User: The target is an MmcQ/YjbR family DNA-binding protein from Bacteroidales: MDLMDCRDYILSLPEVEESQSFDDEVVVYKIGGKWFAVVIFSRGGYLAVKCNPDRAIILRDRYSAITPAWHFNKRHWNDLLVAQLPDEVVKREIRHSYFCVVKKGVVPKSRRCELLVLASEAGIVDDAELFY

The starting design is an 83-residue minibinder: FIMEVIRRVEAGQEIFRQAKRDGKSDDEALELVYASGLLDLAGVHVVAELVEAETEDDRAEALIELGHYLIDALEAERRRRAQ

Predicted starting complex, target first:
Amino acid sequence: MDLMDCRDYILSLPEVEESQSFDDEVVVYKIGGKWFAVVIFSRGGYLAVKCNPDRAIILRDRYSAITPAWHFNKRHWNDLLVAQLPDEVVKREIRHSYFCVVKKGVVPKSRRCELLVLASEAGIVDDAELFY
Amino acid sequence: FIMEVIRRVEAGQEIFRQAKRDGKSDDEALELVYASGLLDLAGVHVVAELVEAETEDDRAEALIELGHYLIDALEAERRRRAQ
Repeated sequence: MDLMDCRDYILSLPEVEESQSFDDEVVVYKIGGKWFAVVIFSRGGYLAVKCNPDRAIILRDRYSAITPAWHFNKRHWNDLLVAQLPDEVVKREIRHSYFCVVKKGVVPKSRRCELLVLASEAGIVDDAELFY
Repeated sequence: FIMEVIRRVEAGQEIFRQAKRDGKSDDEALELVYASGLLDLAGVHVVAELVEAETEDDRAEALIELGHYLIDALEAERRRRAQ
């Protein structure tokens, strides 16, 4: 996938907002006001996504194209070099980040339930739990 | 050094709050925090987490993010001093 393919997939998730308010270099993807994916164009083909910290360590060991985020909290954020990863790995990590934020960050709690239902109805799952 | 980073995060929160009192949207308020030059993008994200926290779980998560931001800042400063 390239970054435009990633954008299309990110925007296919329920209720995602795209923001480019900071400057021309940064695009932020939000769910319920919370950041779950970020593109910084000067990074050159990286997508920053949130990840469970234990899972992030495993992924960085498994894929040379997954590294600690350059611009964000290195415990909770990975940089994905999206052109050097299988498409399904990129999509899986986008979904994982979306669910990390929805499950813990989105308020009010009724909104969390709405989003989880919408994702389930669309067949979108957080398969991070399969890598325990 | 750590207190200066904490002061910058606190100043970012105050910039956000003042922008909200002035009628700016959340995105406009965060843009002003970023434009202030006090914080890098990670710091702006920490400010966003802190100002948007509504539950005790949200607050705990925001404080964890702040803690990691401070650790990263300390590590970067130690590397600079070792050069």

Where do they meet?

Model: The binder's second, third and fourth helices face a site built mainly from strands and loops. There the target offers aromatic and aliphatic side chains (F22, V26, W35, I40, F72, W77), lysines (K30, K34), a polar loop from H71 to H76, and V107. Every structure and binding outcome here is a computational prediction, not a measurement.

User: What does E61M do to the binder?

Model: E61, in helix 4, has no stable partner on the target. Computed binding stays about the same, so the starting sequence remains the working design. The methionine only grazes target K104, and binder D58 loses its salt bridge to target R112.

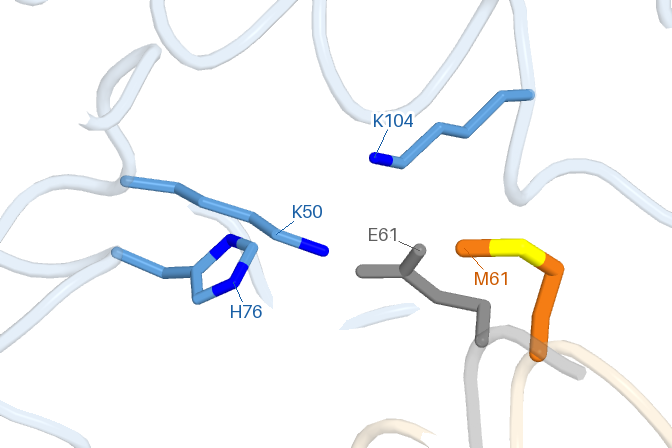
Binder substitution E61M near target K50, H76 and K104, with the old side chain gray, the new one orange and target residues blue. Each close-up shows one of several predicted models, with close polar atoms joined by dashes; the text goes by what most predictions agree on, which may be fewer bonds.

User: And E52D?

Model: Binder E52, in helix 3, forms a salt bridge with target K34. The predicted effect is neutral, and the substitution is not kept. Aspartate preserves the bridge, probably because the flexible lysine can reach a shorter acid, though binder E54 loses contact with target V107.

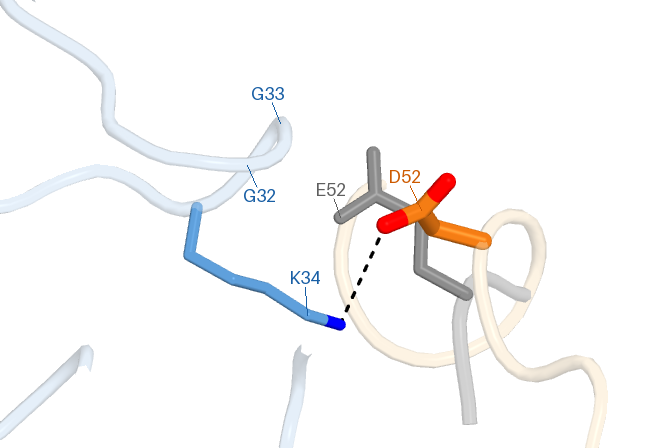
Binder substitution E52D beside target G32, G33 and K34.

User: What about L41A?

Model: Binder L41, in helix 3, nestles against target V26, I40 and F72. Computed binding goes down sharply, and the variant has no reliably predicted placement. Alanine is likely too small to fill this hydrophobic hollow, so leucine stays.

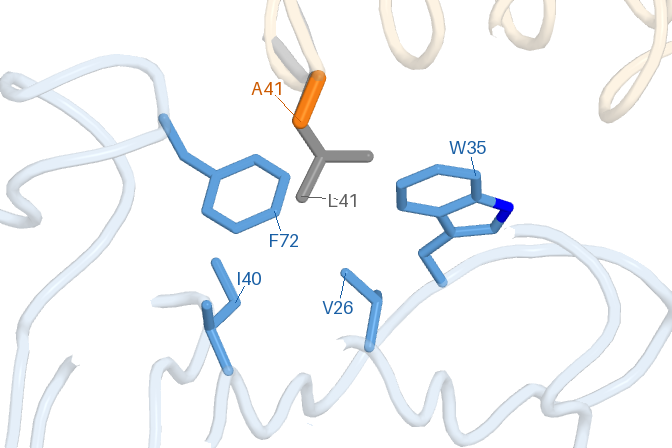
Binder substitution L41A, laid onto the earlier design's pose, with target V26, W35, I40 and F72.

User: How does E31A/A35K fare?

Model: Both sit in binder helix 2, where E31 lies against target S21 and F22, and A35 has no steady contact. Computed binding goes up, and this becomes the working design. A31 keeps the same neighbours, which K35 just brushes. Binder L30 now reaches target W35, and binder Y34 touches and hydrogen-bonds to target D23, while binder E54 and D58 lose their links to target V107 and R112, respectively. Removing an acid and adding a base may suit this acidic target loop, but neither substitution can be credited alone.

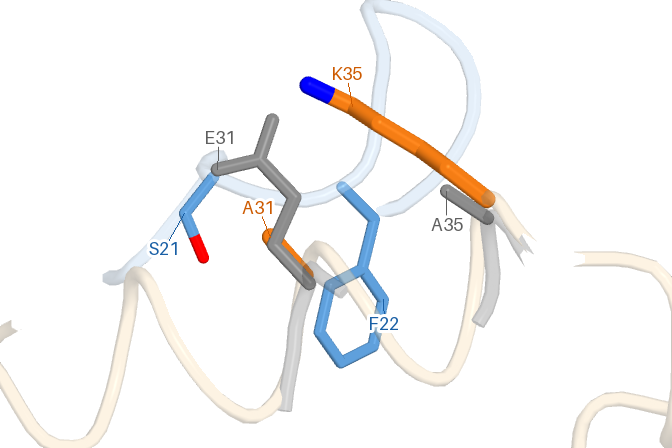
Binder substitutions E31A/A35K beside target S21 and F22.

User: What happens with Y34E/H68Q?

Model: Binder Y34 rests against target F22 and D23, hydrogen-bonding to the latter. Binder H68, in helix 4, leans on target N73 and R75 and hydrogen-bonds to N73. The predicted effect is negative, so the pair is dropped. E34 still touches F22 but puts a negative charge near D23, and Q68 keeps its neighbours without the hydrogen bond. Binder L41 and V44 also lose target F22. Charge repulsion and the missing bonds could each contribute.

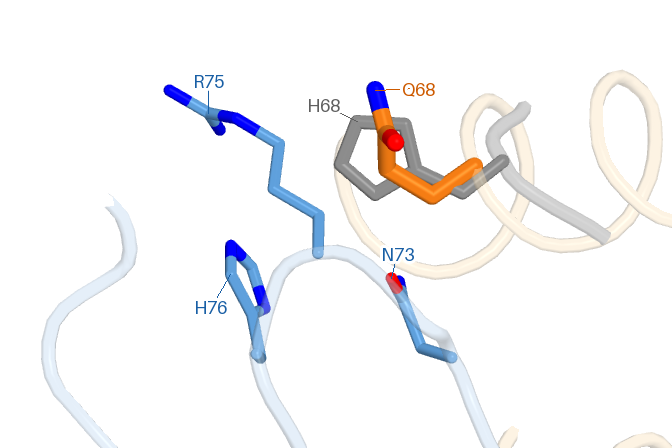
Binder substitution H68Q with target N73, R75 and H76.

User: And Y34R/L41F?

Model: Binder Y34 lies on target F22 and bonds to D23, while binder L41 now contacts target F22, V26, W35, I40 and F72. Computed binding goes down, and the working design stands. R34 forms a salt bridge with D23 but leaves F22, and F41 retains only V26 and I40. The new charge pair apparently cannot make up for the lost packing, and a rigid ring may fit the hollow less well than leucine.

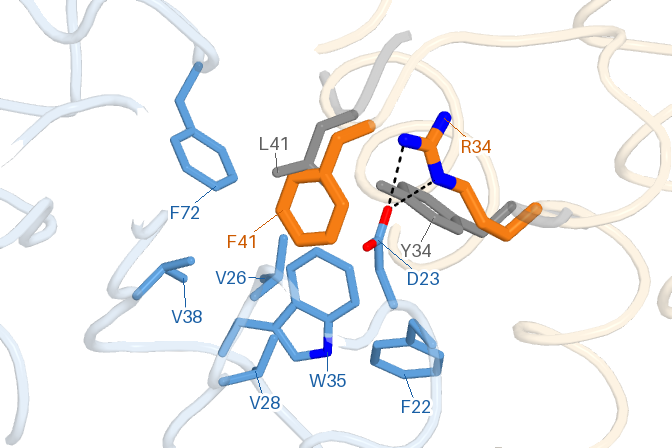
Binder substitutions Y34R/L41F with target residues including F22, D23, V26, W35 and F72.

User: What does H68E do?

Model: Binder H68 hydrogen-bonds to target N73 and touches R75. Predicted binding is essentially unchanged, and histidine stays. Glutamate keeps those interactions and adds a salt bridge to R75. Such a bridge may yield little once the cost of stripping water from both charges is paid.

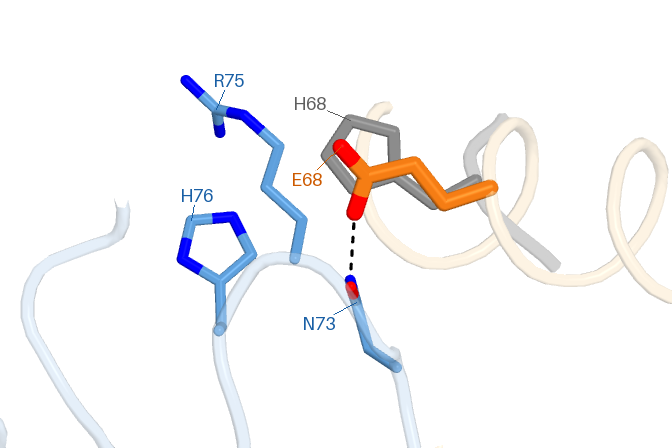
Binder substitution H68E beside target N73, R75 and H76.

User: How about L30I/K35E?

Model: In helix 2, binder L30 spans target F22 and W35, and binder K35 skims target S21 and F22. This pair has a negative predicted effect and is set aside. I30 reaches only F22, which E35 grazes and binder V44 loses. Branching near the backbone may keep isoleucine from W35, and the added acid may be unwelcome near target D23.

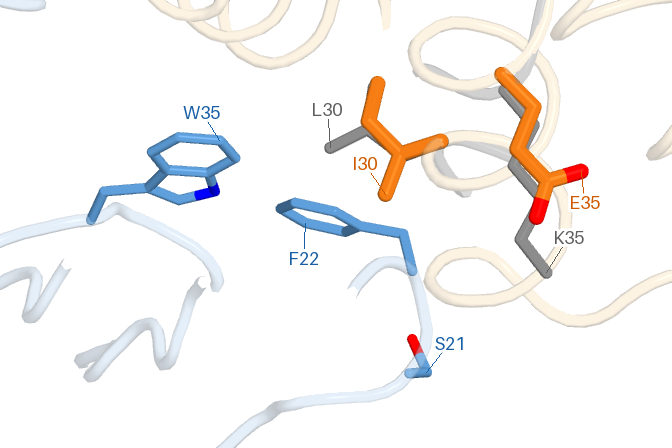
Binder substitutions L30I/K35E with target S21, F22 and W35.

User: And L30V/E61Q?

Model: Binder L30 touches target F22 and W35, and in the working design binder E61 forms a salt bridge with target K104. Computed binding goes down, so neither is kept. V30 misses W35, as isoleucine does, and neutral Q61 has no stable partner. Binder V44 again loses target F22. Leucine's shape probably matters, though the lost bridge could share the blame.

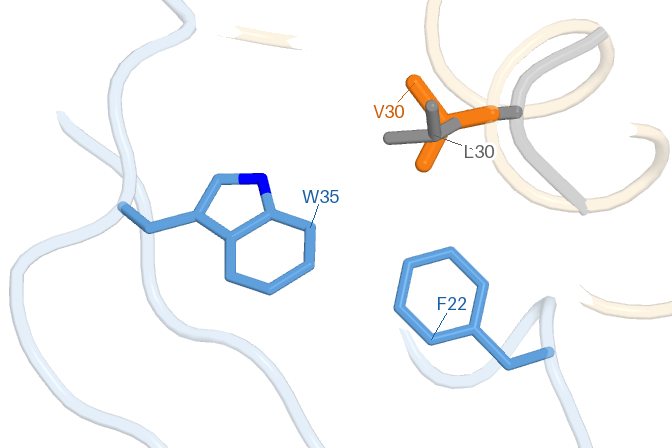
Binder substitution L30V beside target F22 and W35.

User: What comes of D27I?

Model: Binder D27, in helix 2, forms a salt bridge with target K30. The predicted effect is strongly negative, with no trustworthy arrangement of the complex, so aspartate remains. Isoleucine cannot pair with the lysine, which suggests that this charge pair helps position the helix.

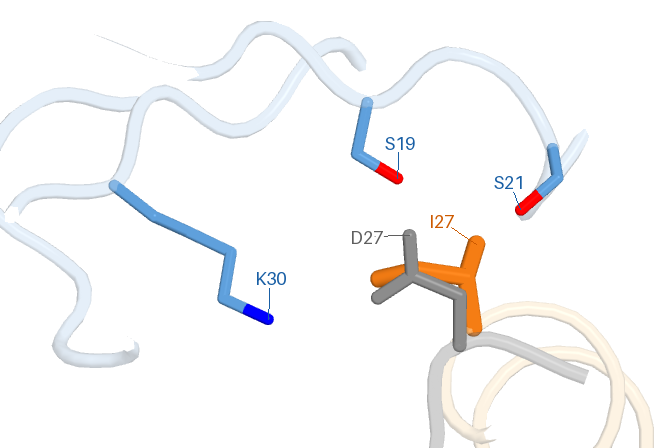
Binder substitution D27I with target S19, S21 and K30.

User: What about A48D/E52Q?

Model: Both are in binder helix 3. A48 sits against target W35, and E52 now only brushes target G33 and K34. Computed binding goes up, making this the working design. D48 hydrogen-bonds to W35, presumably through the indole NH, while Q52 has no steady contact. Binder D72 also gains a salt bridge to target R75. The bond to tryptophan is a plausible cause, but the substitutions are not tested separately.

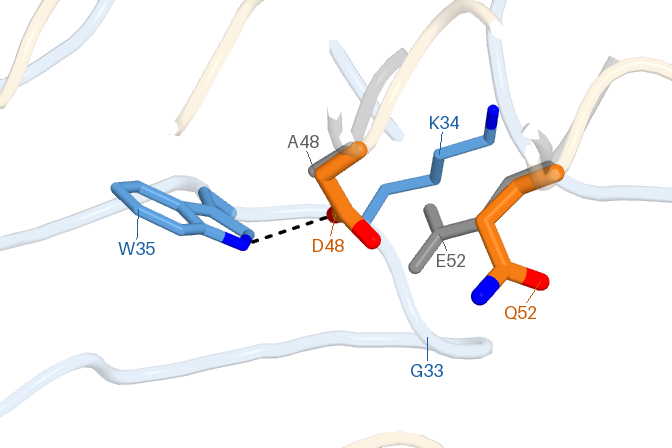
Binder substitutions A48D/E52Q near target G33, K34 and W35.

User: And D58Q?

Model: Binder D58, in helix 4, makes only glancing contact with target V107. The predicted effect is positive, and Q58 joins the working design. It lies against V107 and hydrogen-bonds to the backbone of target G105, although binder A31 loses target F22. Glutamine's extra length and its amide, which can donate a hydrogen bond, probably explain the gain.

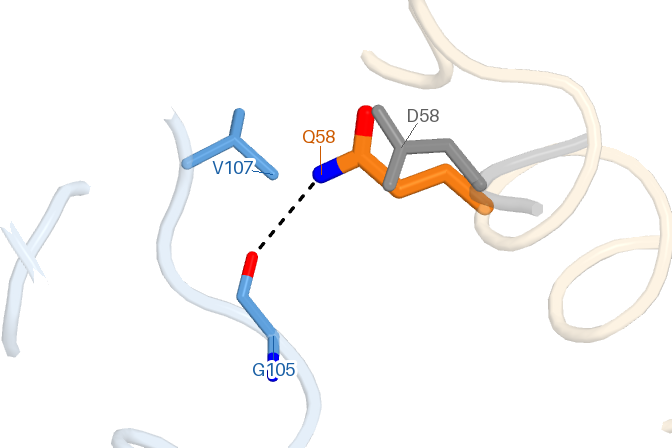
Binder substitution D58Q with target G105 and V107.

User: How does Q13E/E65M fare?

Model: Binder Q13, in helix 1, has no regular target contact, while E65, in helix 4, hydrogen-bonds to target N73 and H76. Down goes computed binding, and the pair is dropped. Neither new residue finds a stable partner, and binder H68 loses its bond to N73. Position 65 is the likelier cause, since methionine cannot replace glutamate's hydrogen bonds.

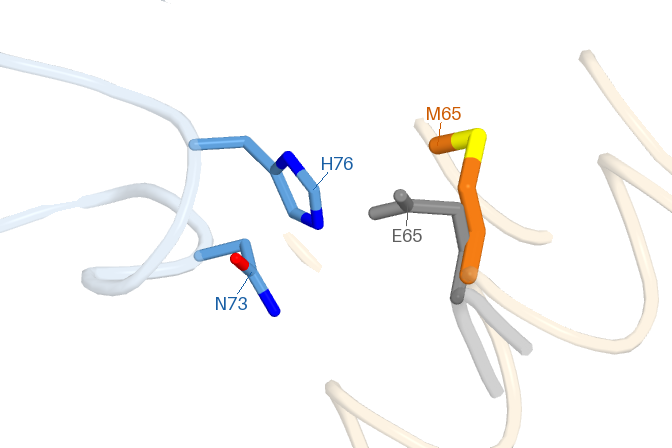
Binder substitution E65M beside target N73 and H76.

User: What about E65M alone?

Model: This replaces the glutamate bonded to target N73 and H76 while leaving binder Q13 in place. The predicted effect is again negative, so E65M is enough to cause a decline and is not kept. M65 makes no steady contact, and in both variants binder L30 loses target W35 and binder H45 loses target F72. Those hydrogen bonds may help seat the wider interface.

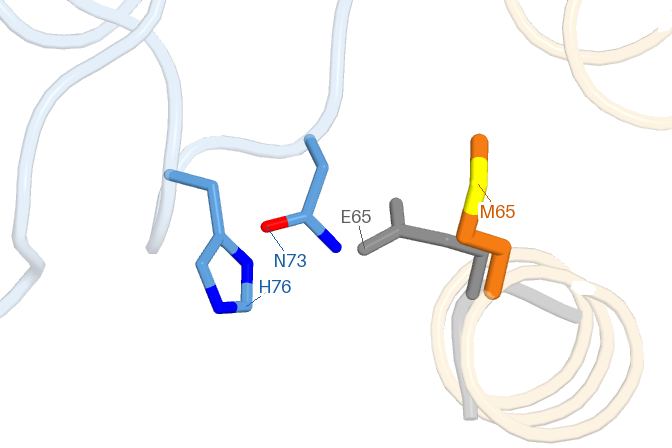
Binder substitution E65M with target N73 and H76.

User: And H45D/E49D?

Model: In helix 3, binder H45 sits among target W35, F72 and W77, and binder E49 forms a salt bridge with target K34. Computed binding goes down steeply, leaving the working design as it is. D49 keeps the bridge, but D45 touches only W35, which binder L30 and L41 both lose. A small charged group probably suits this aromatic cluster poorly, though E49D may contribute too.

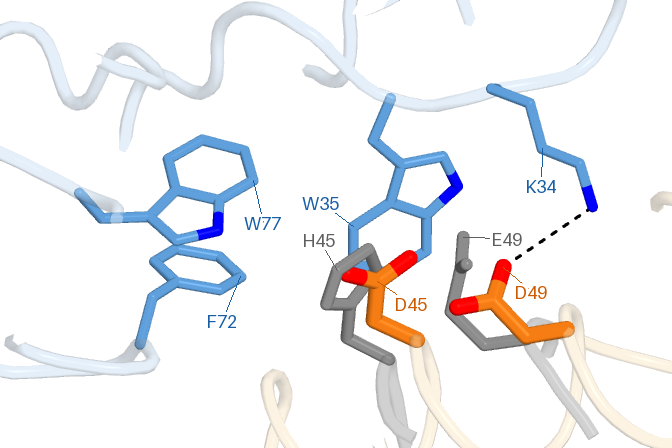
Binder substitutions H45D/E49D with target K34, W35, F72 and W77.

User: What does L30Y/H68L do?

Model: Binder L30 contacts target F22 and W35, and binder H68 lies against target N73 and R75, bonding to N73. A large negative effect is predicted, and the pair is discarded. Y30 touches F22 alone, while L68 adds contact with target H76 but cannot form the hydrogen bond. Binder Y34 also loses target D23. Tyrosine's bulk may displace helix 2, but its share cannot be separated from the lost bond at 68.

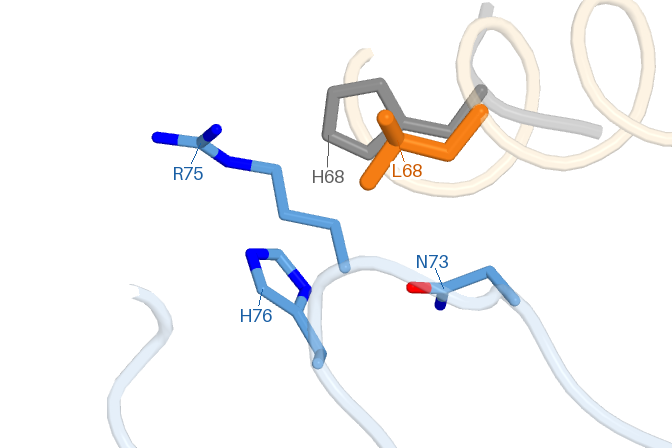
Binder substitution H68L beside target N73, R75 and H76.

User: How about A31E/E49D?

Model: Binder A31 rests against target S21, and binder E49 pairs with target K34. Computed binding goes far down, so both are left out. E31 touches target F22 instead, D49 keeps its bridge, and binder Y34 loses target D23. Binder Q58 shifts its backbone hydrogen bond from target G105 to V106. Restoring an acid near D23 may disturb that loop's contacts. Yet both variants containing E49D fare much worse in the predictions, so it remains a suspect, although its intact bridge offers no explanation.

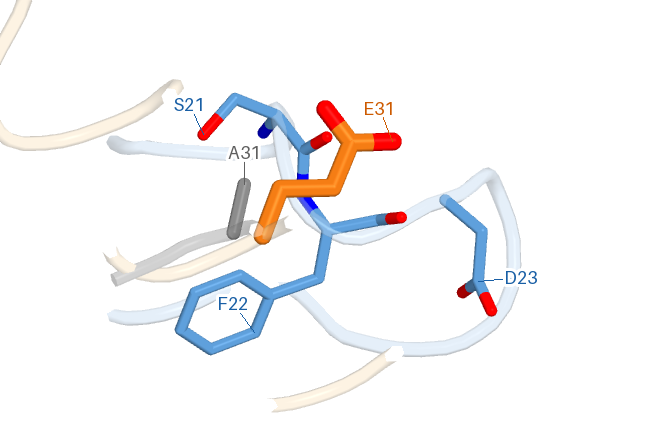
Binder substitution A31E with target S21, F22 and D23.

User: Which design comes out best overall?

Model: The one carrying E31A/A35K/A48D/E52Q/D58Q, which has a confidently modelled interface and far better predicted binding than the start.

Its sequence is: FIMEVIRRVEAGQEIFRQAKRDGKSDDEALALVYKSGLLDLAGVHVVDELVQAETEDQRAEALIELGHYLIDALEAERRRRAQ

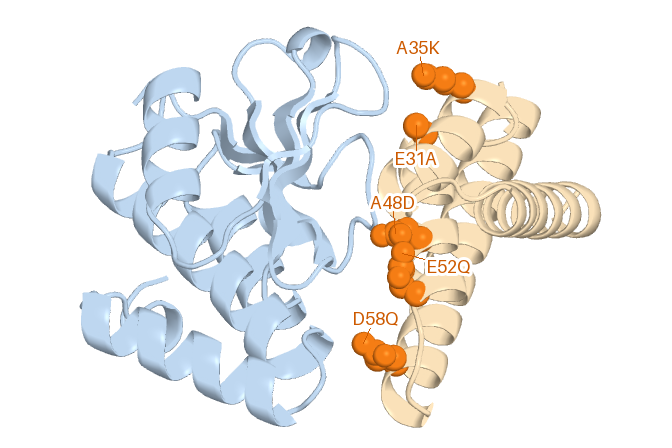
The whole final complex, with the target pale blue, the binder pale orange and side chains that differ from the start shown as orange spheres.

User: So what does this target want from a binder?

Model: The predictions favor a closely fitted hydrophobic centre. Binder L41 fills the space among target F22, V26, W35, I40 and F72, binder L30 spans F22 and W35, and binder H45 lies against W35, F72 and W77. Binder V44 adds contact with F22, and the backbone of binder A42 hydrogen-bonds to that of target H71.

Around this, they favor well-placed polar partners: binder D27 for target K30, E49 for K34, D48 for W35, and E65 for N73 and H76. Binder Y34 suits target F22 and D23, and binder Q58 suits target G105 and V107. Binder position 68 takes histidine or glutamate, both of which bond to target N73.

They argue against shrinking binder L41 or putting hydrophobic residues in place of D27 or E65. Evidence from paired substitutions, which is less certain, also disfavors reshaping binder L30, enlarging L41, replacing Y34 or H45, shortening E49, and placing acids at 31 or 35, near the target's D23 loop.